Client: My target is a DUF4325 domain-containing protein from Methanosphaera sp. rholeuAM74, and the binder is an antibody Fv.

Target: MTIELKIVNYLDEYLISDKMAIALFNQIKNISDEKIIFDFTDVKHITPDFATQYVFIRENMAKNIEEINLTEEQKAIFMIAKIEL

Starting design: VH: EVQLQESGPSLVKPSQTLSLTCSVTGDSSKVSLLSWIRKFPGNKLEYMGYIIKTGISDYHPSLKSRISITRDTSKNQHYLQLSSVTTEDTATYYCANGDGVYWGEGTLVTVSA VL: DIVLTQSPATLSVTPGDSVSLSCRASQSVSSSLHWYQQKSHESPRLLIKYASTLVSGIPSRFSGSGSGTDFTLSINSVETEDFGMYFCQQSYSSDRTFGGGTKLEIK

Predicted structure:
Amino acid sequence: MTIELKIVNYLDEYLISDKMAIALFNQIKNISDEKIIFDFTDVKHITPDFATQYVFIRENMAKNIEEINLTEEQKAIFMIAKIEL
Amino acid sequence: EVQLQESGPSLVKPSQTLSLTCSVTGDSSKVSLLSWIRKFPGNKLEYMGYIIKTGISDYHPSLKSRISITRDTSKNQHYLQLSSVTTEDTATYYCANGDGVYWGEGTLVTVSA
Amino acid sequence: DIVLTQSPATLSVTPGDSVSLSCRASQSVSSSLHWYQQKSHESPRLLIKYASTLVSGIPSRFSGSGSGTDFTLSINSVETEDFGMYFCQQSYSSDRTFGGGTKLEIK
Repeated sequence: MTIELKIVNYLDEYLISDKMAIALFNQIKNISDEKIIFDFTDVKHITPDFATQYVFIRENMAKNIEEINLTEEQKAIFMIAKIEL
Repeated sequence: EVQLQESGPSLVKPSQTLSLTCSVTGDSSKVSLLSWIRKFPGNKLEYMGYIIKTGISDYHPSLKSRISITRDTSKNQHYLQLSSVTTEDTATYYCANGDGVYWGEGTLVTVSA
Repeated sequence: DIVLTQSPATLSVTPGDSVSLSCRASQSVSSSLHWYQQKSHESPRLLIKYASTLVSGIPSRFSGSGSGTDFTLSINSVETEDFGMYFCQQSYSSDRTFGGGTKLEIK
């Protein structure tokens, strides 16, 4: 099963800290769906601190996590975070 | 349109806790991440920390041991507490939204014996 | 912490002059650099966001440029209401640090 979750409903339009990434995954840890889609609509800014922690947690989870509606700048910051793991 | 207003005491003694309130009026749906910033004598600005609408907060590392930022969603109020103040904490304190469009008027807090 | 260094510290000009204010970051902040004006007894006022985007309601004589580590705020034909402090701020990292400011004053 797949569930879509809008990021701004769980966090904020400004994703600026590693603590926010930890909190996101804590909020969704009990979701039974095998695949989670995070919808980044209305997210205005993502910092390297957020992105690094987000990627670290995602890569260490058993769940399939997918991101949609990222801007090109947001895709780039997540790509950099993934490379730097 | 959003309006932000800081309130609290203007004079605090060393070793006490500084407590400020940021009241949000107007279209509060436009208030995202709420930040506390202070301006020292000599025009130096310091970002202190934030709280988001779901209650997650975080702080500048230099303040982490003595700062707390909280909120009351039912009152559209946000709170700053800074413990164990010294005269070096004398500053004008501002609240602002995350994109910096809306700022409070600022409140001068003097820490003095 | 990302350190923002603003120069000059003070800039004395006559109304009508055109000026440029510099902000240099200790590491790349991409385009996540913003410019504020603060006049005496007022709160900061956002002028430019994301290096070059003029905020609605700000006069077109203000412009911003740069990316990475070197940023410039330009004021074409300074007006008397423009005197005051100017700060850069980065939002690339969660520190959200400010520069030390440039004072724009009447000559």

How does the antibody sit?

Consultant: VH covers a target loop and the adjoining helix. Numbering sequentially along each chain, VH Leu33 lies against target Tyr14 and Ile16, VH Tyr50 against target Ile16, Ser17 and Met20, and VH Ile52 against target Leu11, Asp12 and Met20. VL meets target His45, Pro48 and Asp49. All the structures and binding effects here are computed, and only experiments could confirm them.

Client: Is VH Ser32→Gly with VL Tyr92→Arg harmful or helpful?

Consultant: Very harmful, the predictions suggest. In CDR-H1, Ser32 rests on target Tyr14, whereas glycine only grazes target Asp12. In CDR-L3, arginine keeps tyrosine's contact with target Pro48. Lost packing or a looser loop could be responsible, but the two substitutions cannot be separated.

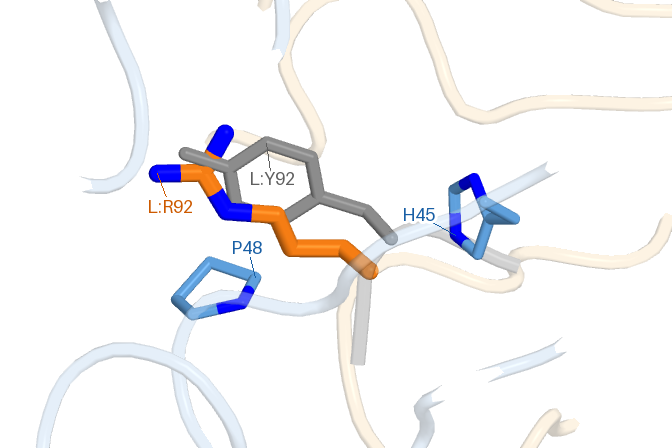
VL Tyr92→Arg near target His45 and Pro48, with the old side chain gray, the new one orange and target residues blue. Here and below, any dashes link polar atoms that lie close in one sampled model; the text follows the consensus of the predictions, so the two can differ.

Client: Up, down or flat: how does VH Ser32→Trp with VL Ser93→Leu affect binding?

Consultant: Sharply down, as modelled. This candidate has no reliable bound structure. Tryptophan may be too bulky where VH Ser32 meets target Tyr14, though replacing VL Ser93, which has no steady target contact, could also disturb CDR-L3.

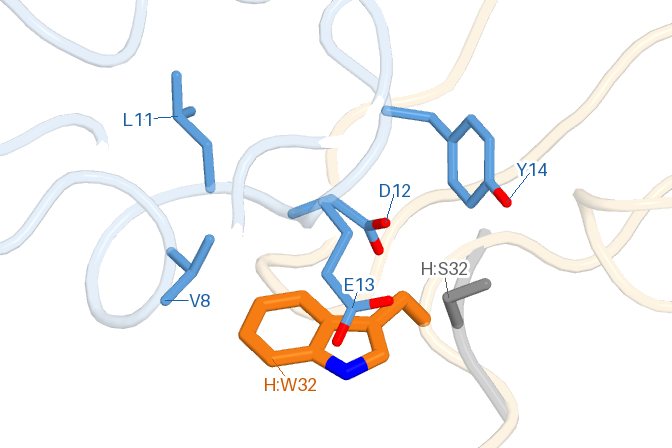
VH Ser32→Trp, overlaid on the earlier pose, near target Asp12, Glu13 and Tyr14.

Client: Does VH Asp99→Pro with VL Tyr50→Asn make the association less stable?

Consultant: Yes, predicted stability falls steeply. Asp99 in CDR-H3 leans on target Tyr14, and Tyr50 in CDR-L2 on target His45. The new contacts are uncertain, but proline restricts the backbone and asparagine lacks an aromatic face, so both sites may suffer.

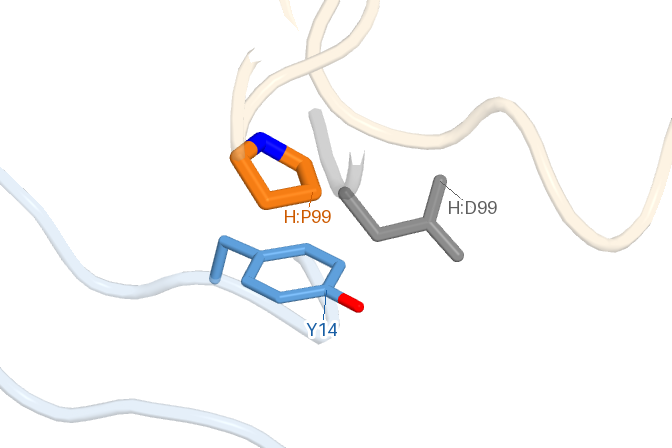
VH Asp99→Pro beside target Tyr14.

Client: Does VH Asp58→Tyr with VL Arg96→Ile harm or help?

Consultant: It is expected to harm greatly. Asp58 in CDR-H2 sits near the like-charged target Asp18, but also against the positive target Lys19, so removing its charge may sacrifice attraction along with repulsion. VL Arg96 only brushes target Ile16. Without a dependable pose, the cause stays open.

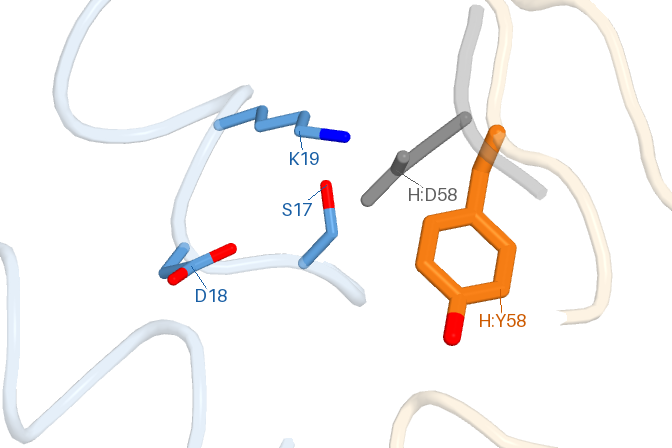
VH Asp58→Tyr with target Ser17, Asp18 and Lys19.

Client: With VH Ser32→Val and VH Ser57→Gly, is binding up, down or flat?

Consultant: Predicted binding is far down. VH Ser32 touches target Tyr14, and the VH Ser57 backbone hydrogen-bonds to target Lys19. The candidate cannot be placed with confidence. Glycine could still make that bond, but may loosen CDR-H2, while branched valine may fit CDR-H1 poorly.

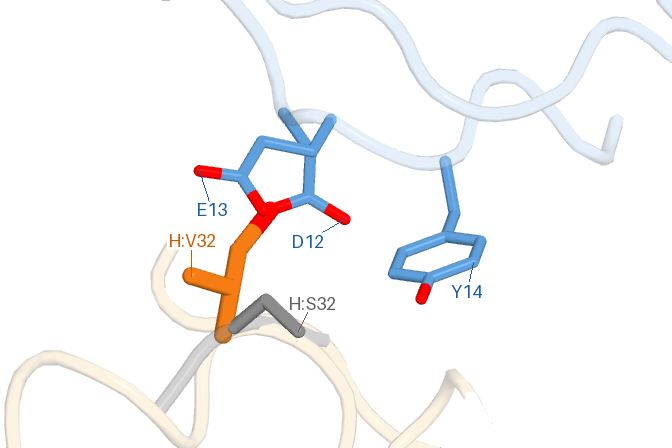
VH Ser32→Val with target Asp12, Glu13 and Tyr14.

Client: Does VL Ser91→Val destabilize the association?

Consultant: No, the modelled association becomes more stable, and this is now the working design. Ser91 in CDR-L3 makes a backbone hydrogen bond to target His45, while valine only skims target His45 and Thr47. Those contacts do not explain the gain.

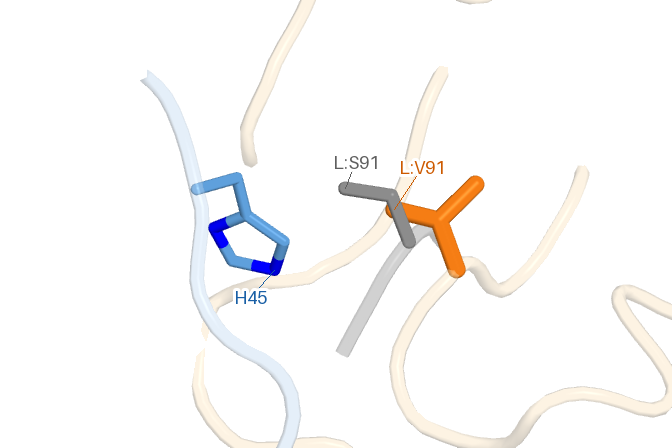
VL Ser91→Val beside target His45.

Client: Is VL Tyr92→Pro harmful or helpful?

Consultant: Harmful, by prediction. Both residues rest on target Pro48, and VH even gains hydrogen bonds to target Leu11 and Asp12. Proline may constrain CDR-L3 unfavorably or offer less surface than tyrosine's broad ring.

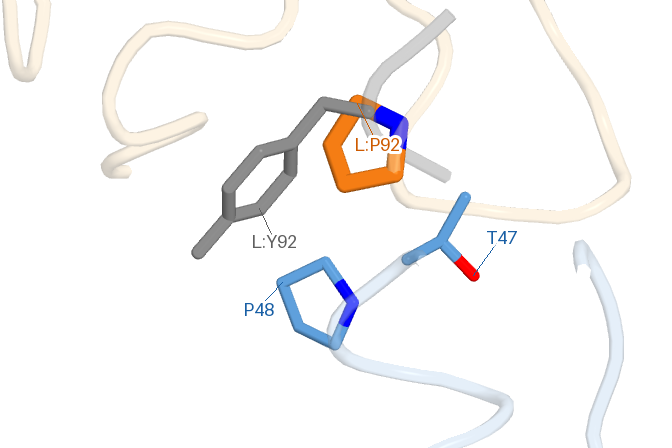
VL Tyr92→Pro near target Thr47 and Pro48.

Client: Up, down or flat for VH Tyr50→Met with VL Val91→Leu?

Consultant: Computed binding goes down. In CDR-H2, methionine keeps tyrosine's packing against target Ile16 and Met20, but loses both packing and a hydrogen bond with target Ser17. VL Leu91, like valine, hardly reaches target His45 and Thr47. The missing tyrosine is the likelier cause, though it is not isolated.

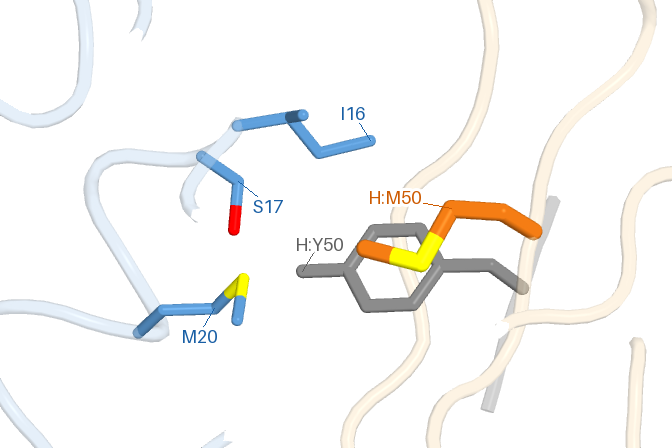
VH Tyr50→Met with target Ile16, Ser17 and Met20.

Client: Is the complex less stable with VH Leu33→Val and VL Ser32→Asn?

Consultant: Yes, it is predicted to be much less stable. VH Leu33 hydrogen-bonds through its backbone to target Asp12 and packs against target Ile16, which the shorter valine may struggle to reach. Ser32 in CDR-L1 only grazes target His45. No trustworthy pose shows what either replacement does.

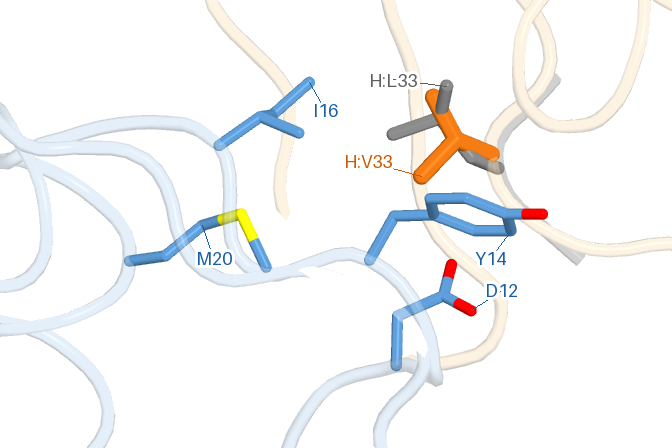
VH Leu33→Val with target Asp12, Tyr14, Ile16 and Met20.

Client: Is VH Leu33→Gln alone harmful or helpful?

Consultant: Severely harmful in the model, which yields no convincing complex. Glutamine could keep the backbone bond to target Asp12, so the likely trouble is a polar amide where leucine meets the hydrophobic target Ile16.

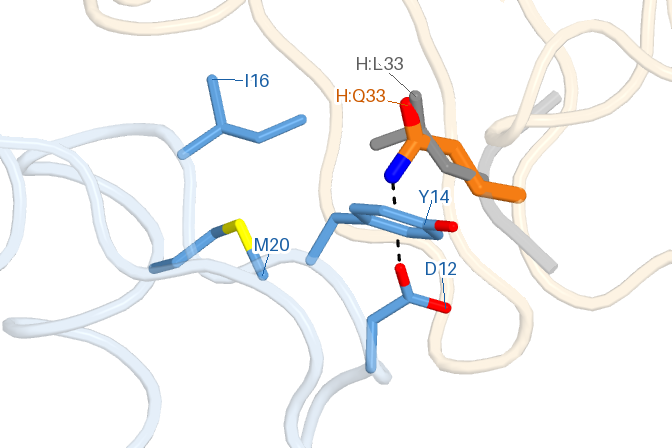
VH Leu33→Gln with target Asp12, Tyr14, Ile16 and Met20.

Client: Does VH Gly98→Phe with VL Tyr92→Thr move binding up, down or not at all?

Consultant: Down, according to the prediction. In CDR-H3, phenylalanine reaches target Tyr14 and Ile16, where glycine has no steady contact. Threonine, however, trades tyrosine's packing against target Pro48 for glancing contacts with target Thr47, Pro48 and Asp49. That loss may outweigh the added packing, or phenylalanine may strain its own loop.

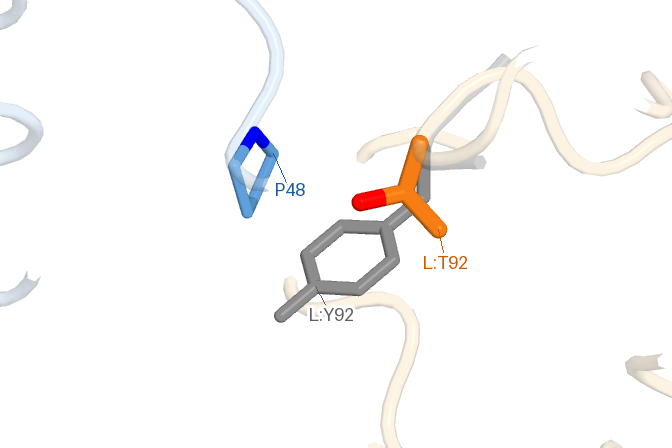
VL Tyr92→Thr beside target Pro48.

Client: Does VL Tyr50→Val weaken the association?

Consultant: Yes, it is expected to be weaker. Tyrosine lies against target His45, which valine scarcely reaches. This suggests that histidine's flat ring is better served by an aromatic partner here.

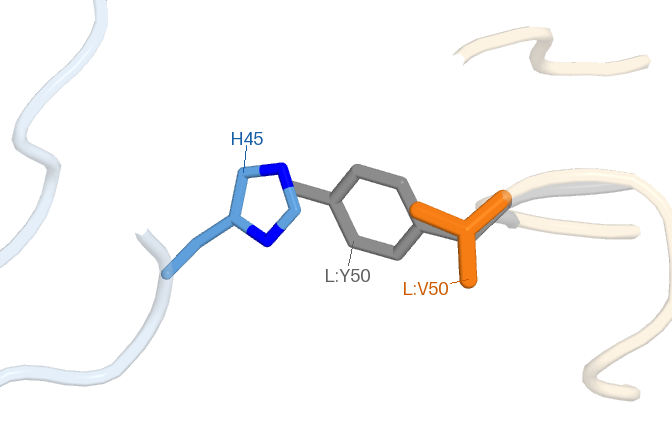
VL Tyr50→Val beside target His45, with the old binder overlaid on the new pose.

Client: Is VH Val101→Glu with VL Thr53→Gly harmful or helpful?

Consultant: Helpful, as predicted, so both join the working design. Glu101 in CDR-H3 just brushes target Tyr14, whereas valine has no steady contact, and neither residue at VL position 53 has one. Elsewhere, target Glu13 gains a hydrogen bond from VH Ser32 and a salt bridge with VH Lys53. The benefit may be indirect, and neither substitution can take sole credit.

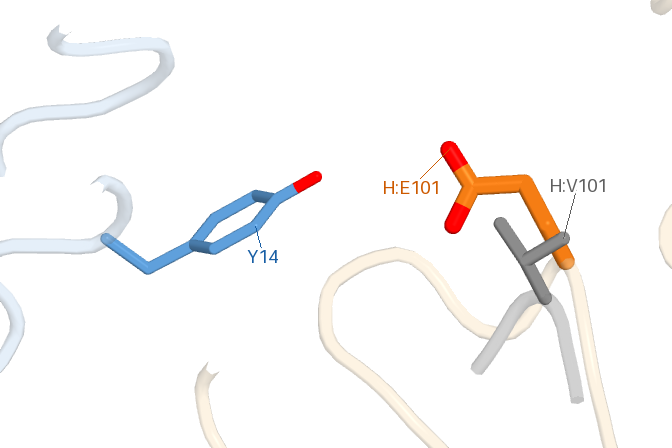
VH Val101→Glu near target Tyr14.

Client: On this background, is binding up, down or flat with VH Leu33→Gln?

Consultant: Far down again in the predictions. Leucine here packs against target Tyr14 and Ile16, and glutamine leaves the pose unresolved. The added polar contacts apparently cannot make up for that hydrophobic fit.

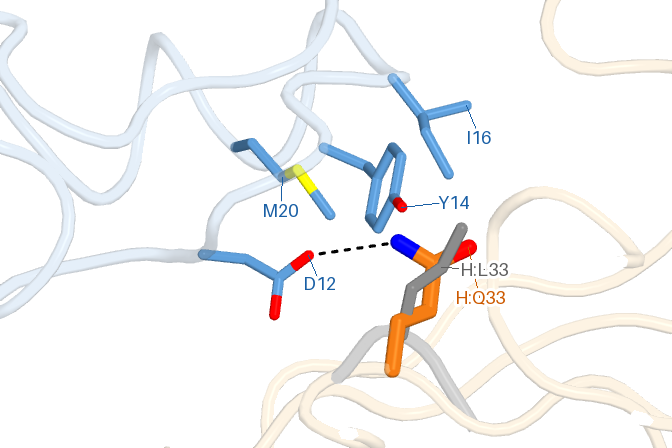
VH Leu33→Gln among target Asp12, Tyr14, Ile16 and Met20.

Client: Does pairing VH Leu33→Gln with VH Ser57→Thr make the association less stable?

Consultant: Yes, computed stability is far below the working design's. With no reliable structure, the fate of the backbone bond from VH position 57 to target Lys19 is unknown. Glutamine alone suffices for such a loss, and threonine does not rescue it.

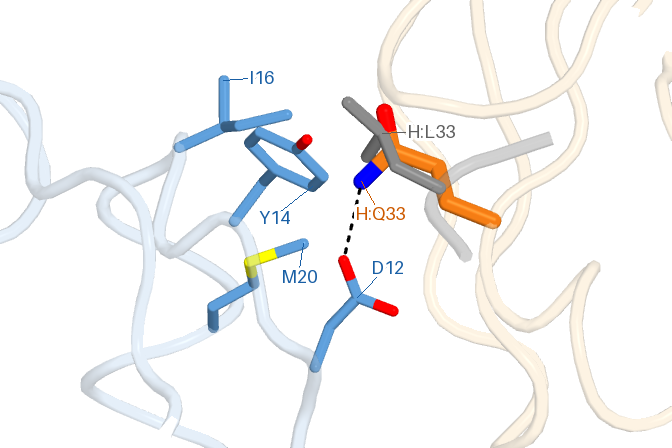
VH Leu33→Gln near target Asp12, Tyr14, Ile16 and Met20.

Client: Is VH Ile52→Thr with VL Ser32→Asp harmful or helpful?

Consultant: Helpful, the model indicates, and both are kept. In CDR-H2, threonine retains contact with target Asp12 and Met20 but gives up target Leu11, whose backbone now hydrogen-bonds to VH Thr54. VL Asp32 turns serine's faint contact with target His45 into a hydrogen bond, a natural role for a carboxylate. Either substitution could supply the gain.

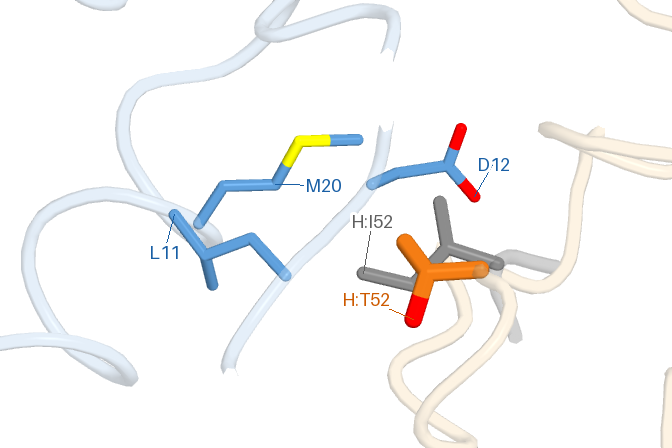
VH Ile52→Thr with target Leu11, Asp12 and Met20.

Client: Which design comes out best overall?

Consultant: The one carrying VH Ile52→Thr and Val101→Glu, with VL Ser32→Asp, Thr53→Gly and Ser91→Val. It is predicted to bind far better than the start, with a confidently modelled interface.

Final design: VH: EVQLQESGPSLVKPSQTLSLTCSVTGDSSKVSLLSWIRKFPGNKLEYMGYITKTGISDYHPSLKSRISITRDTSKNQHYLQLSSVTTEDTATYYCANGDGEYWGEGTLVTVSA VL: DIVLTQSPATLSVTPGDSVSLSCRASQSVSSDLHWYQQKSHESPRLLIKYASGLVSGIPSRFSGSGSGTDFTLSINSVETEDFGMYFCQQVYSSDRTFGGGTKLEIK

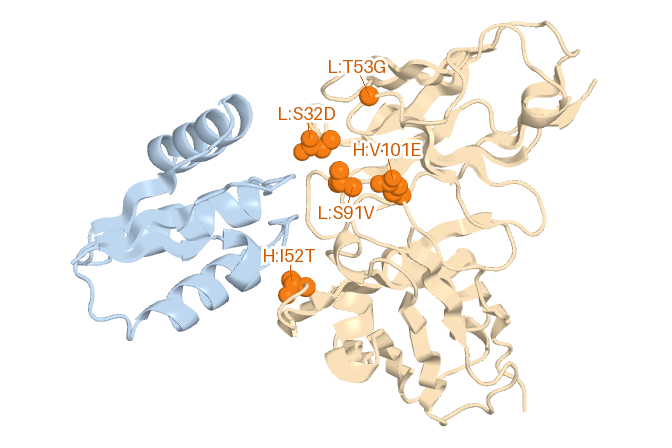
The whole final complex, with the target pale blue, the binder pale orange and side chains that differ from the start as orange spheres.

Client: So what does this target want from a binder?

Consultant: The predictions favor hydrophobic cover for target Tyr14, Ile16 and Met20, most clearly from VH Leu33, and probably from VH Tyr50, which also hydrogen-bonds to target Ser17. They favor aromatic rings at VL positions 50 and 92, against target His45 and Pro48 respectively.

Around that packing, the favored design supplies polar partners: VH Ser32 and Lys53 for target Glu13, VH Thr54 for the backbone of target Tyr10 and Leu11, and VL Asp32 for target His45.

The predictions argue against polar glutamine at VH position 33 and against trading the contacting VL tyrosines for smaller residues. Replacing VH Ser32, Ser57, Asp58 or Asp99 also looks risky, though that evidence comes only from paired substitutions.